The target is an ABM domain-containing protein from Pseudomonadota.

Target sequence: MKHLIVSYAIKPDLVEENARLIRAVFDELNAQSPKGLRYAALRDDNGRFVHIVEQADGAPGLEEHASFRAFQKSFGDRCSARPEVRELAIIGAYAMMQDAAEYPAAG

Starting nanobody, numbered sequentially along the chain: QVQLQESGGGLVQAGGSLRLSCAASGNISSALEMGWYRQAPGKEREFVAGIAVFLIYYADSVKGRFTISRDNAKNTVYLQMNSLKPEDTAVYYCAARYSSGAEYYWGQGTQVTVSS

Predicted starting complex, target first:
């Protein structure tokens, strides 16, 4: 099982579009409930996004979802800086990311 | 130890296309990042295109003209370069990083020359 963090900055005028595309990914994932994937996406108020991904070996990747391919399309054009990726080891976790569905519904 | 070998460089007229390949000895599906950098004479090496696990991103100067892709079965990363300009002339390097904080593995480079 890989534990990855990916972070990047989005051009100011494209931040809301990037967030919209990500919300569509979570709508699809919540409807389909795929196995072997745990995933959260967060943003700050300055256009930085963080993705935390936990994927079982051999599980279907995010790119198998149409909403994720839509998010990926032109992703680089939305970026204002190169993404960073790190593989992390878990030291511990307490009650986080389990309530990601508490974000306001897209309007 | 991962070895990277670029191919596909050459001389092409402005407006033309080339496809670069990077064959890797290590499993590319395990890489945290793979990508392409370039270095023109007298200039610093600069980022061109990359794949960070599931994200693909490009330098502003190549967006819309270059496409990075990978073929896990062939253990190969590609750079499709369209609408080439003389300012794209450089040695192109394949690069890969397999763990956080690790140094990049680099290929030997392949020359791309775009004549006007």
């Amino acid at each position: 099982m890989k534990h990855l963090i990916v972070s990047y900055a989005i051009k100011p005028d494209l931040v809301e579009e990037n967030a919209r595309l990500i919300r569509a990914v979570f709508d699809e994932l919540n409807a389909q409930s795929p196995k072997g994937l745990r995933y959260a996406a967060l943003r700050d108020d300055n256009g930085r996004f963080v993705h935390i991904v936990e994927q079982a070996d051999g599980a279907p990747g995010l790119e198998e979802h149409a909403s994720f391919r839509a998010f990926q399309k032109s992703f680089g054009d939305r970026c204002s800086a190169r993404p960073e990726v790190r593989e992390l080891a878990i030291i511990g976790a307490y009650a986080m990311m389990q309530d990601a569905a508490e974000y306001p519904a897209a309007g | 130890q991962v070895q990277l070998q670029e191919s596909g460089g050459g001389l092409v007229q402005a407006g033309g296309s080339l496809r670069l390949s990077c064959a890797a000895s290590g499993n590319i599906s395990s890489a945290l990042e793979m990508g392409w950098y370039r270095q023109a004479p007298g200039k610093e090496r600069e980022f061109v295109a990359g794949i960070a696990v599931f994200l693909i991103y490009y330098a502003d100067s190549v967006k819309g003209r270059f496409t990075i892709s990978r073929d896990n079965a062939k253990n190969t990363v590609y750079l499709q370069m369209n609408s080439l300009k003389p300012e794209d002339t450089a040695v192109y390097y394949c690069a890969a990083r397999y763990s956080s904080g690790a140094e990049y593995y680099w290929g030997q480079g392949t020359q791309v020359t775009v004549s006007s």

All structures and changes in binding described here come from computational prediction, and none is a laboratory measurement.

With F54H, Y57E and Y98V, the binder is predicted to fall far short of the starting sequence, which remains the working design. In CDR2, F54 lies against the target's V53 and F68, and Y57 against its G76, R82 and P83, whereas Y98 in CDR3 only grazes target E87. The mutant has no reliable pose, but making the two CDR2 rings more polar is a plausible cause.

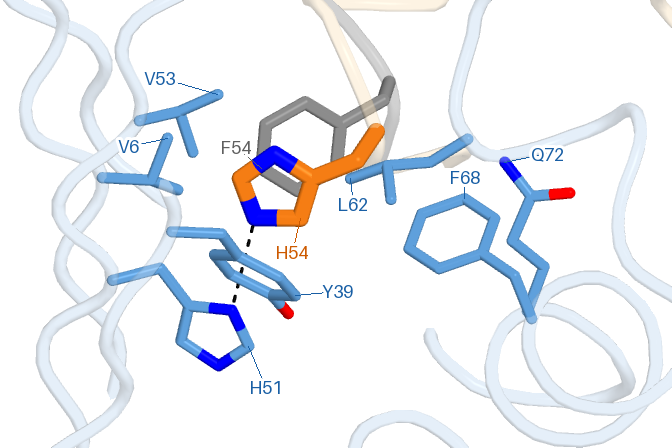
F54H near target V53, F68 and Q72, with the old side chain gray, the new one orange and target residues blue. Dashes in these pictures mark polar contacts in a single prediction; the discussion ignores those that don't recur across predictions.

In the modelled complex, the E33T, L55G mutant binds far less favorably than the working design and cannot be placed with confidence. Binder E33 in CDR1 normally touches target V85, while L55 sits among the target's V6, Y8, F71 and F75. Glycine would leave this hydrophobic pocket between strand and helix unfilled.

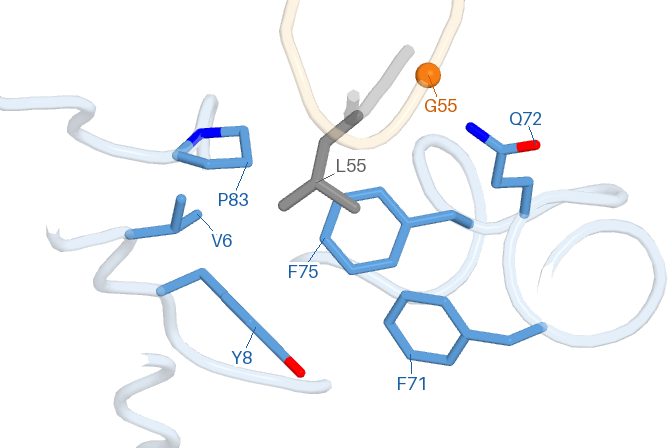
L55G with target V6, Y8, F71 and F75.

The CDR3 pair Y98K and S100R is classed as reducing predicted affinity, and yields no dependable pose. Binder S100 ordinarily rests on target R86 and hydrogen-bonds to the backbone of E87. An arginine here could crowd that strand and repel R86.

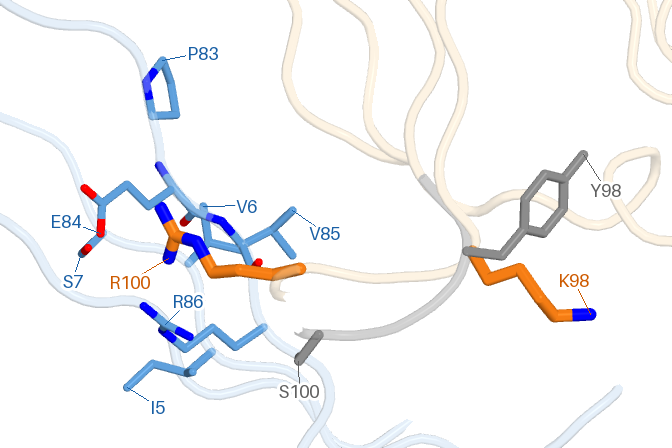
S100R and Y98K, laid onto the earlier pose, with target E84, V85 and R86.

Following L32I, L55F and Y104L, predicted binding is essentially unaltered, and the working design stands. Binder F55 keeps target V6 and F75 but trades Y8 and F71 for P83 and V85, suggesting that the pocket accepts another nonpolar shape. I32 makes only glancing contacts, and L104 loses a marginal one with target R82.

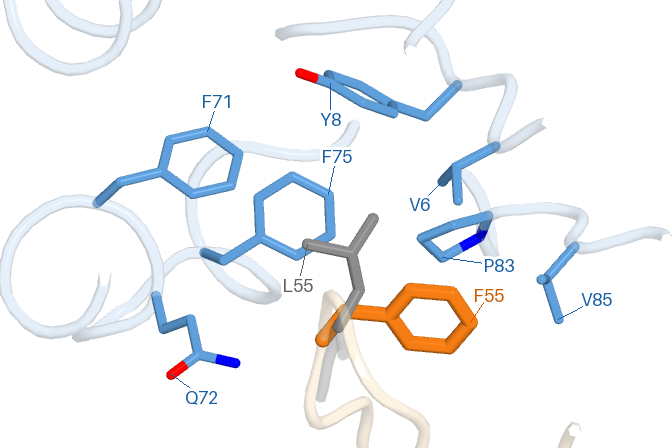
L55F with target V6, Y8, F71, F75, P83 and V85.

The modelled grip of the F54W, I56P mutant tightens, and it becomes the working design. Binder W54 retains target V53, F68 and the backbone hydrogen bond to Q72, and also reaches V6, L62 and E63. The larger indole seems to fill this mostly nonpolar recess better. P56 only skims the target but may stiffen CDR2, so the credit cannot be divided.

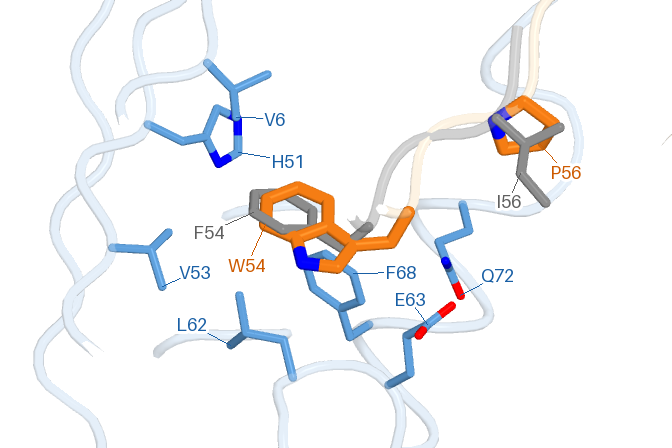
F54W and I56P with target V6, V53, L62, E63, F68 and Q72.

With A52Y and E103P, the binder is predicted to outperform the working design, and both are carried forward. Where A52 scarcely reached target P83, tyrosine spreads across R82, P83 and V85. The added surface probably helps, although a salt bridge from binder E33 to target R82 disappears. Position 103 has no lasting contact before or after, so any contribution from it is likely indirect.

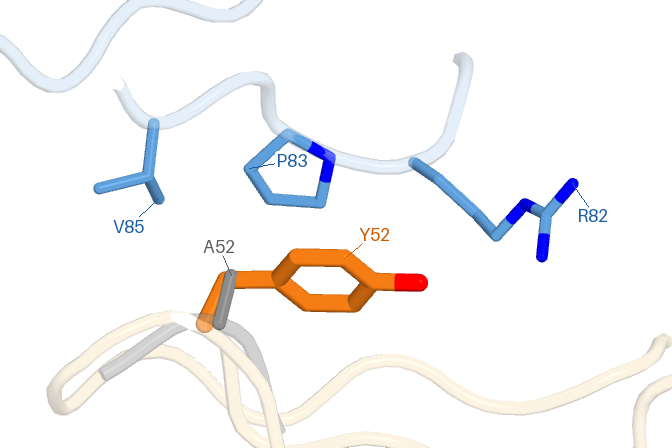
A52Y with target R82, P83 and V85.

In the modelled complex, the S29R, Y57F, S100V mutant binds about as favorably as the working design and is not adopted. Binder F57 covers target C79, A81, R82 and P83 just as tyrosine does, implying that the ring matters more than its hydroxyl. V100 stays against target R86. Hydrogen bonds from binder positions 29, 37 and 100 vanish, perhaps offset by new nonpolar contacts with target L4 and V6.

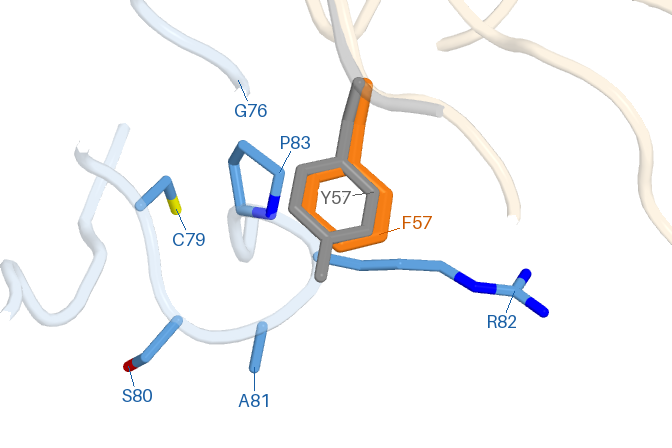
Y57F with target C79, A81, R82 and P83.

Y57R with S99G is classed as sharply reducing predicted affinity, with no trustworthy pose. Arginine would replace the binder's ring on the target's C79–P83 loop and bring positive charge beside R82. S99 has little contact to lose, though glycine could loosen CDR3.

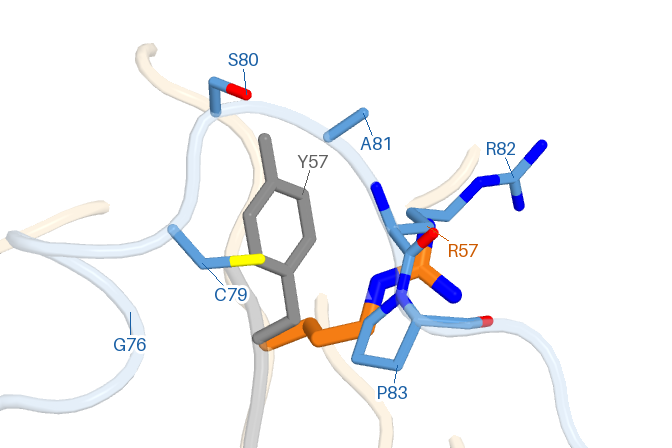
Y57R, laid onto the earlier pose, with target C79, A81, R82 and P83.

Following L32F and S100I, predicted binding is greatly reduced. Binder F32 adds target L4 to its contacts with V85 and E87, and I100 lies on V85 and R86 without serine's hydrogen bond. Meanwhile binder W54 loses target V6, and L55 loses P83. Extra bulk along the strand may disturb the seating of CDR2.

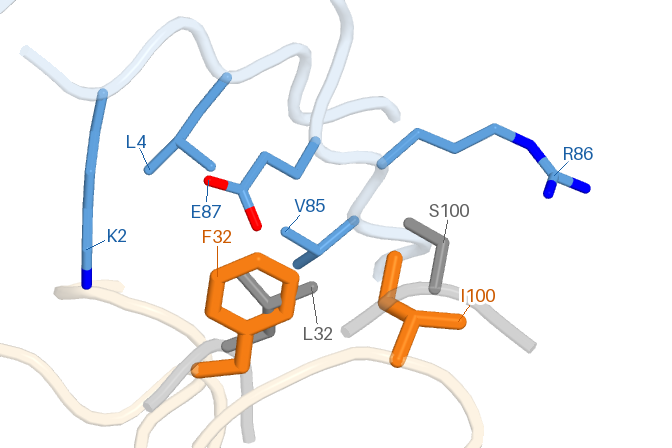
L32F and S100I with target L4, V85, R86 and E87.

The modelled grip of the V53A mutant tightens, and this lone substitution joins the working design. Binder V53 touches target L4 and V85, whereas alanine keeps only V85. The contacts do not explain the gain, though a smaller side chain may let its CDR2 neighbors settle more comfortably.

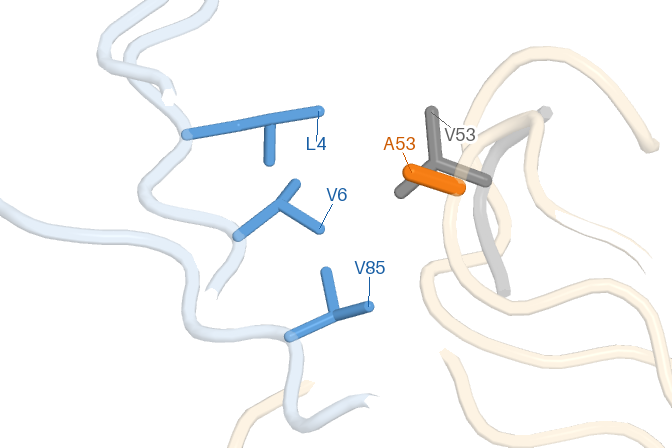
V53A with target L4, V6 and V85.

With Y52V, A53L and Y57N, the binder is predicted to underperform the working design. L53 adds contacts with target L4 and V6, but V52 leaves target R82 for E84. Binder N57 hydrogen-bonds to R82 and keeps P83 while giving up C79 and A81. These new contacts seem a poor exchange for two aromatic rings.

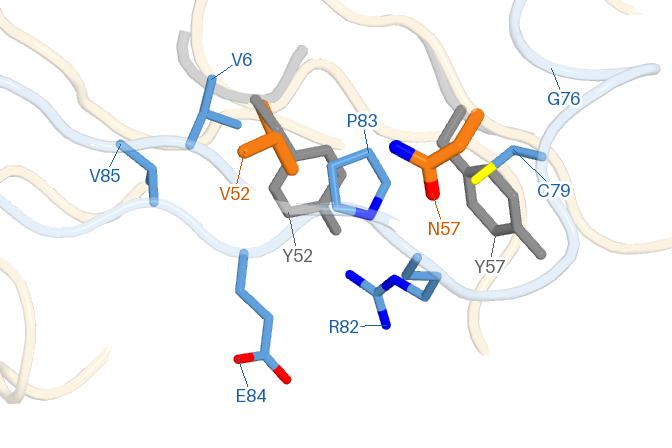
Y57N and Y52V with target C79, R82, P83, E84 and V85.

In the modelled complex, the L32A, L55Y, S100Y mutant binds far less favorably, and its position is uncertain. Alanine shortens the binder's reach toward target V85 and E87, and Y100 puts a large ring at the strand. Since F55 was tolerated earlier, any cost of Y55 may come from burying a hydroxyl among target Y8, F71 and F75.

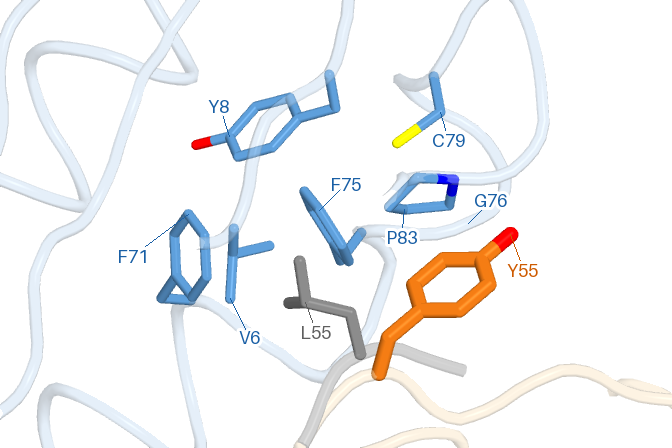
L55Y with target Y8, F71, F75 and P83.

The combination Y52R, Y57N and Y98F is classed as strongly reducing predicted affinity, and no convincing pose emerges. The binder again loses both rings that cover target R82 and P83, now with a positive charge introduced nearby. The conservative change at peripheral position 98 is a less likely cause.

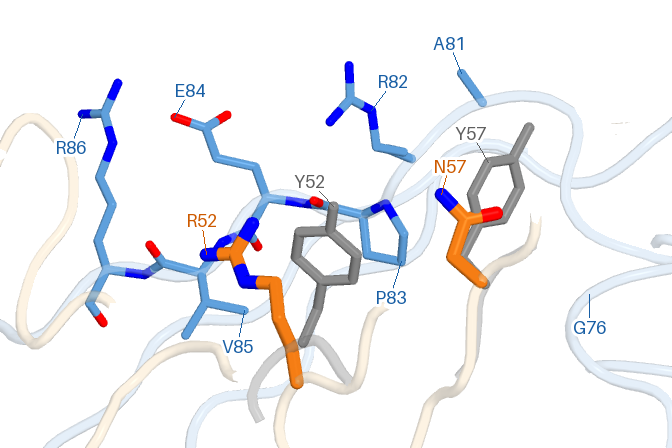
Y57N and Y52R, laid onto the earlier pose, with target A81, R82, P83 and V85.

Following Y52E, A53E and S100N, predicted binding falls steeply, leaving no reliable pose. Binder positions 52 and 53 both face target V85, where carboxylates would shed water with little in return, even with R82 nearby. N100 also alters the residue that hydrogen-bonds to the backbone of target E87.

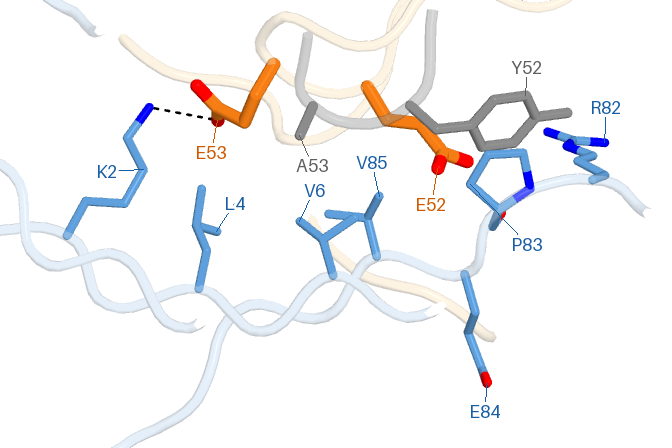
Y52E and A53E with target L4, R82, P83 and V85.

The modelled grip of the S30Q, L32H, L55M mutant loosens greatly. Binder Q30 loses the backbone hydrogen bond that serine makes with target K2, and H32 sets a polar ring against target V85, R86 and E87. M55 keeps target F71 and F75 but exchanges Y8 and P83 for V6 and H51. The mutant still has many contacts, and they do not readily explain so large a loss.

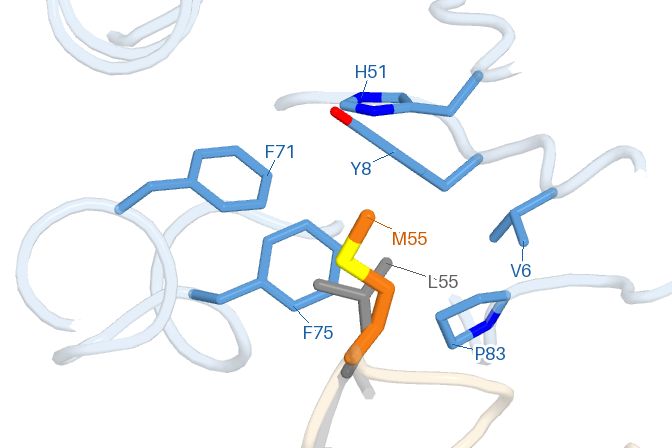
L55M with target V6, Y8, H51, F71, F75 and P83.

With L32Y and Y52F, the binder is predicted to underperform the working design. Y32 gains target L4 and a hydrogen bond to E87, while F52 keeps target R82 and P83 but loses V85. As with F32, a ring at binder position 32 accompanies a setback, though the lost hydroxyl at 52 could also matter.

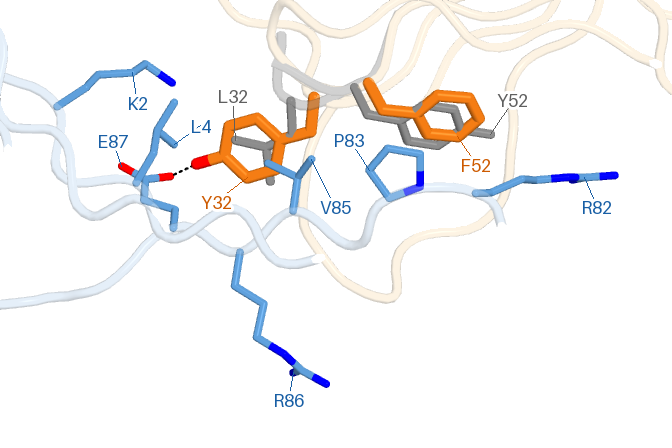
L32Y and Y52F with target L4, R82, P83, V85 and E87.

In the modelled complex, the S30G, G101N mutant binds about as favorably as the working design, which is retained. Binder G30 preserves the hydrogen bond to target K2, as a backbone interaction needs no side chain. N101 merely brushes target R86.

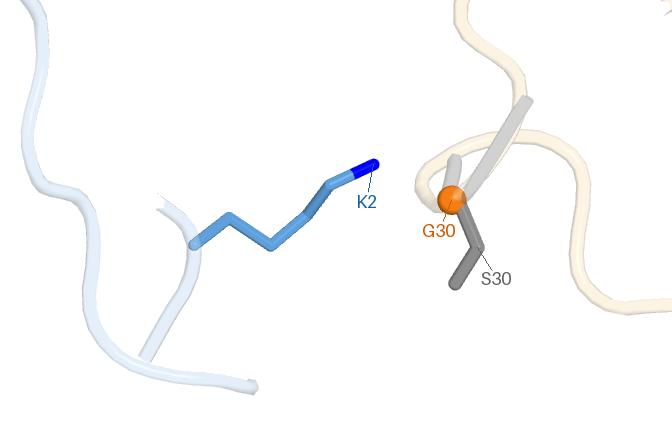
S30G with target K2.

S30D with L55H is classed as greatly reducing predicted affinity, and the pose is unresolved. Aspartate might suit the nearby target K2, but histidine brings polar nitrogens into the pocket lined by target Y8, F71 and F75. That mismatch is the likelier explanation.

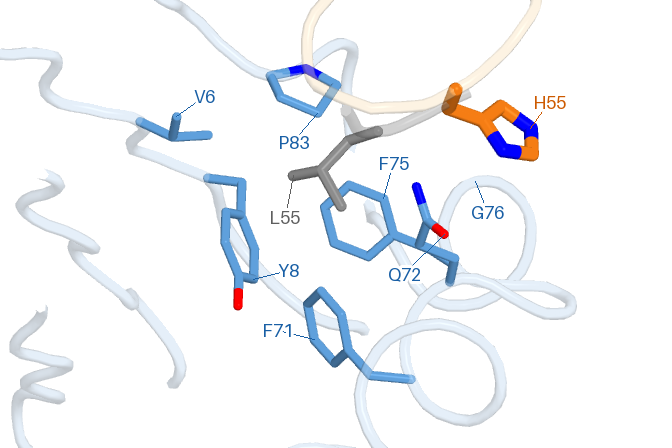
L55H with target Y8, F71, F75 and P83.

Following Y98K, G101N and Y104P, predicted binding is enhanced, and all three enter the working design. Binder N101 now rests on target R86, and S100 gains contact with target E84 and hydrogen bonds to the backbone of V85, although binder R70 loses a salt bridge to target E63. Neither K98 nor P104 has a lasting contact. Because N101 brought no gain alongside S30G, these two may help by reshaping CDR3 against the strand. The tolerance of K98 here also points to S100R in the earlier setback.

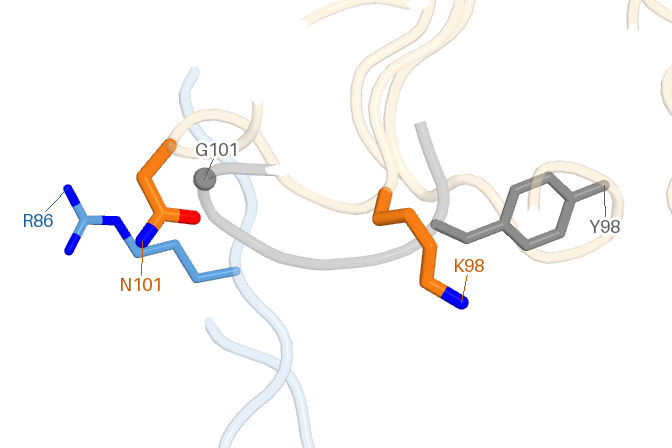
G101N and Y98K with target R86.

This mutant is the best design overall, with a confidently modelled interface and predicted binding far better than at the start. It carries A52Y, V53A, F54W, I56P, Y98K, G101N, E103P and Y104P.

Final sequence: QVQLQESGGGLVQAGGSLRLSCAASGNISSALEMGWYRQAPGKEREFVAGIYAWLPYYADSVKGRFTISRDNAKNTVYLQMNSLKPEDTAVYYCAARKSSNAPPYWGQGTQVTVSS

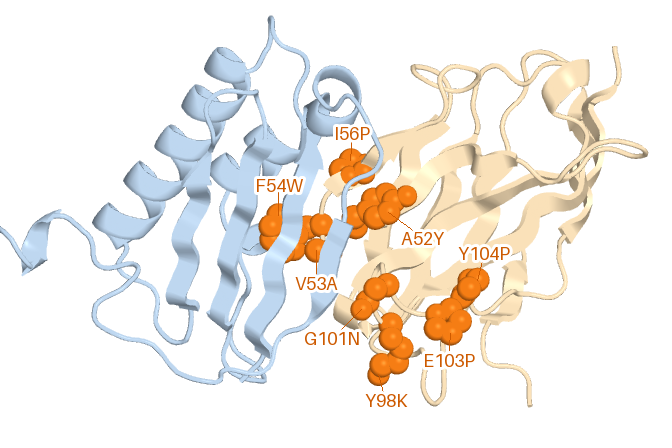
The final complex, with the target pale blue, the binder pale orange and side chains that differ from the start as orange spheres.

The predictions favor a binder whose CDR2 fills the hydrophobic surface between the target's strands and helices. Position 54 is best served by tryptophan, reaching target V6, V53, L62 and F68 while its backbone bonds to Q72, with proline following at 56. Position 55 suits leucine against target Y8, F71 and F75; phenylalanine is tolerated, whereas mutants with glycine, histidine, tyrosine or methionine fare badly. Binder position 53 prefers alanine to valine, the only preference established by a single substitution.

Over target R82 and P83, the predictions favor tyrosine at binder position 52 and tyrosine or phenylalanine at 57, supported by framework Y37 and F47. Along the target's E84–E87 strand, they favor leucine or isoleucine at binder position 32, and a CDR3 that brings a small residue at 100, preferably serine, to the backbone, with N101 beside target R86.

The features to avoid, as inferred from combined substitutions, are charged or small polar replacements for the CDR2 rings, polar groups in the pocket around binder position 55, and bulky side chains at 32 or 100. On this target, additional contacts do not by themselves improve predicted binding.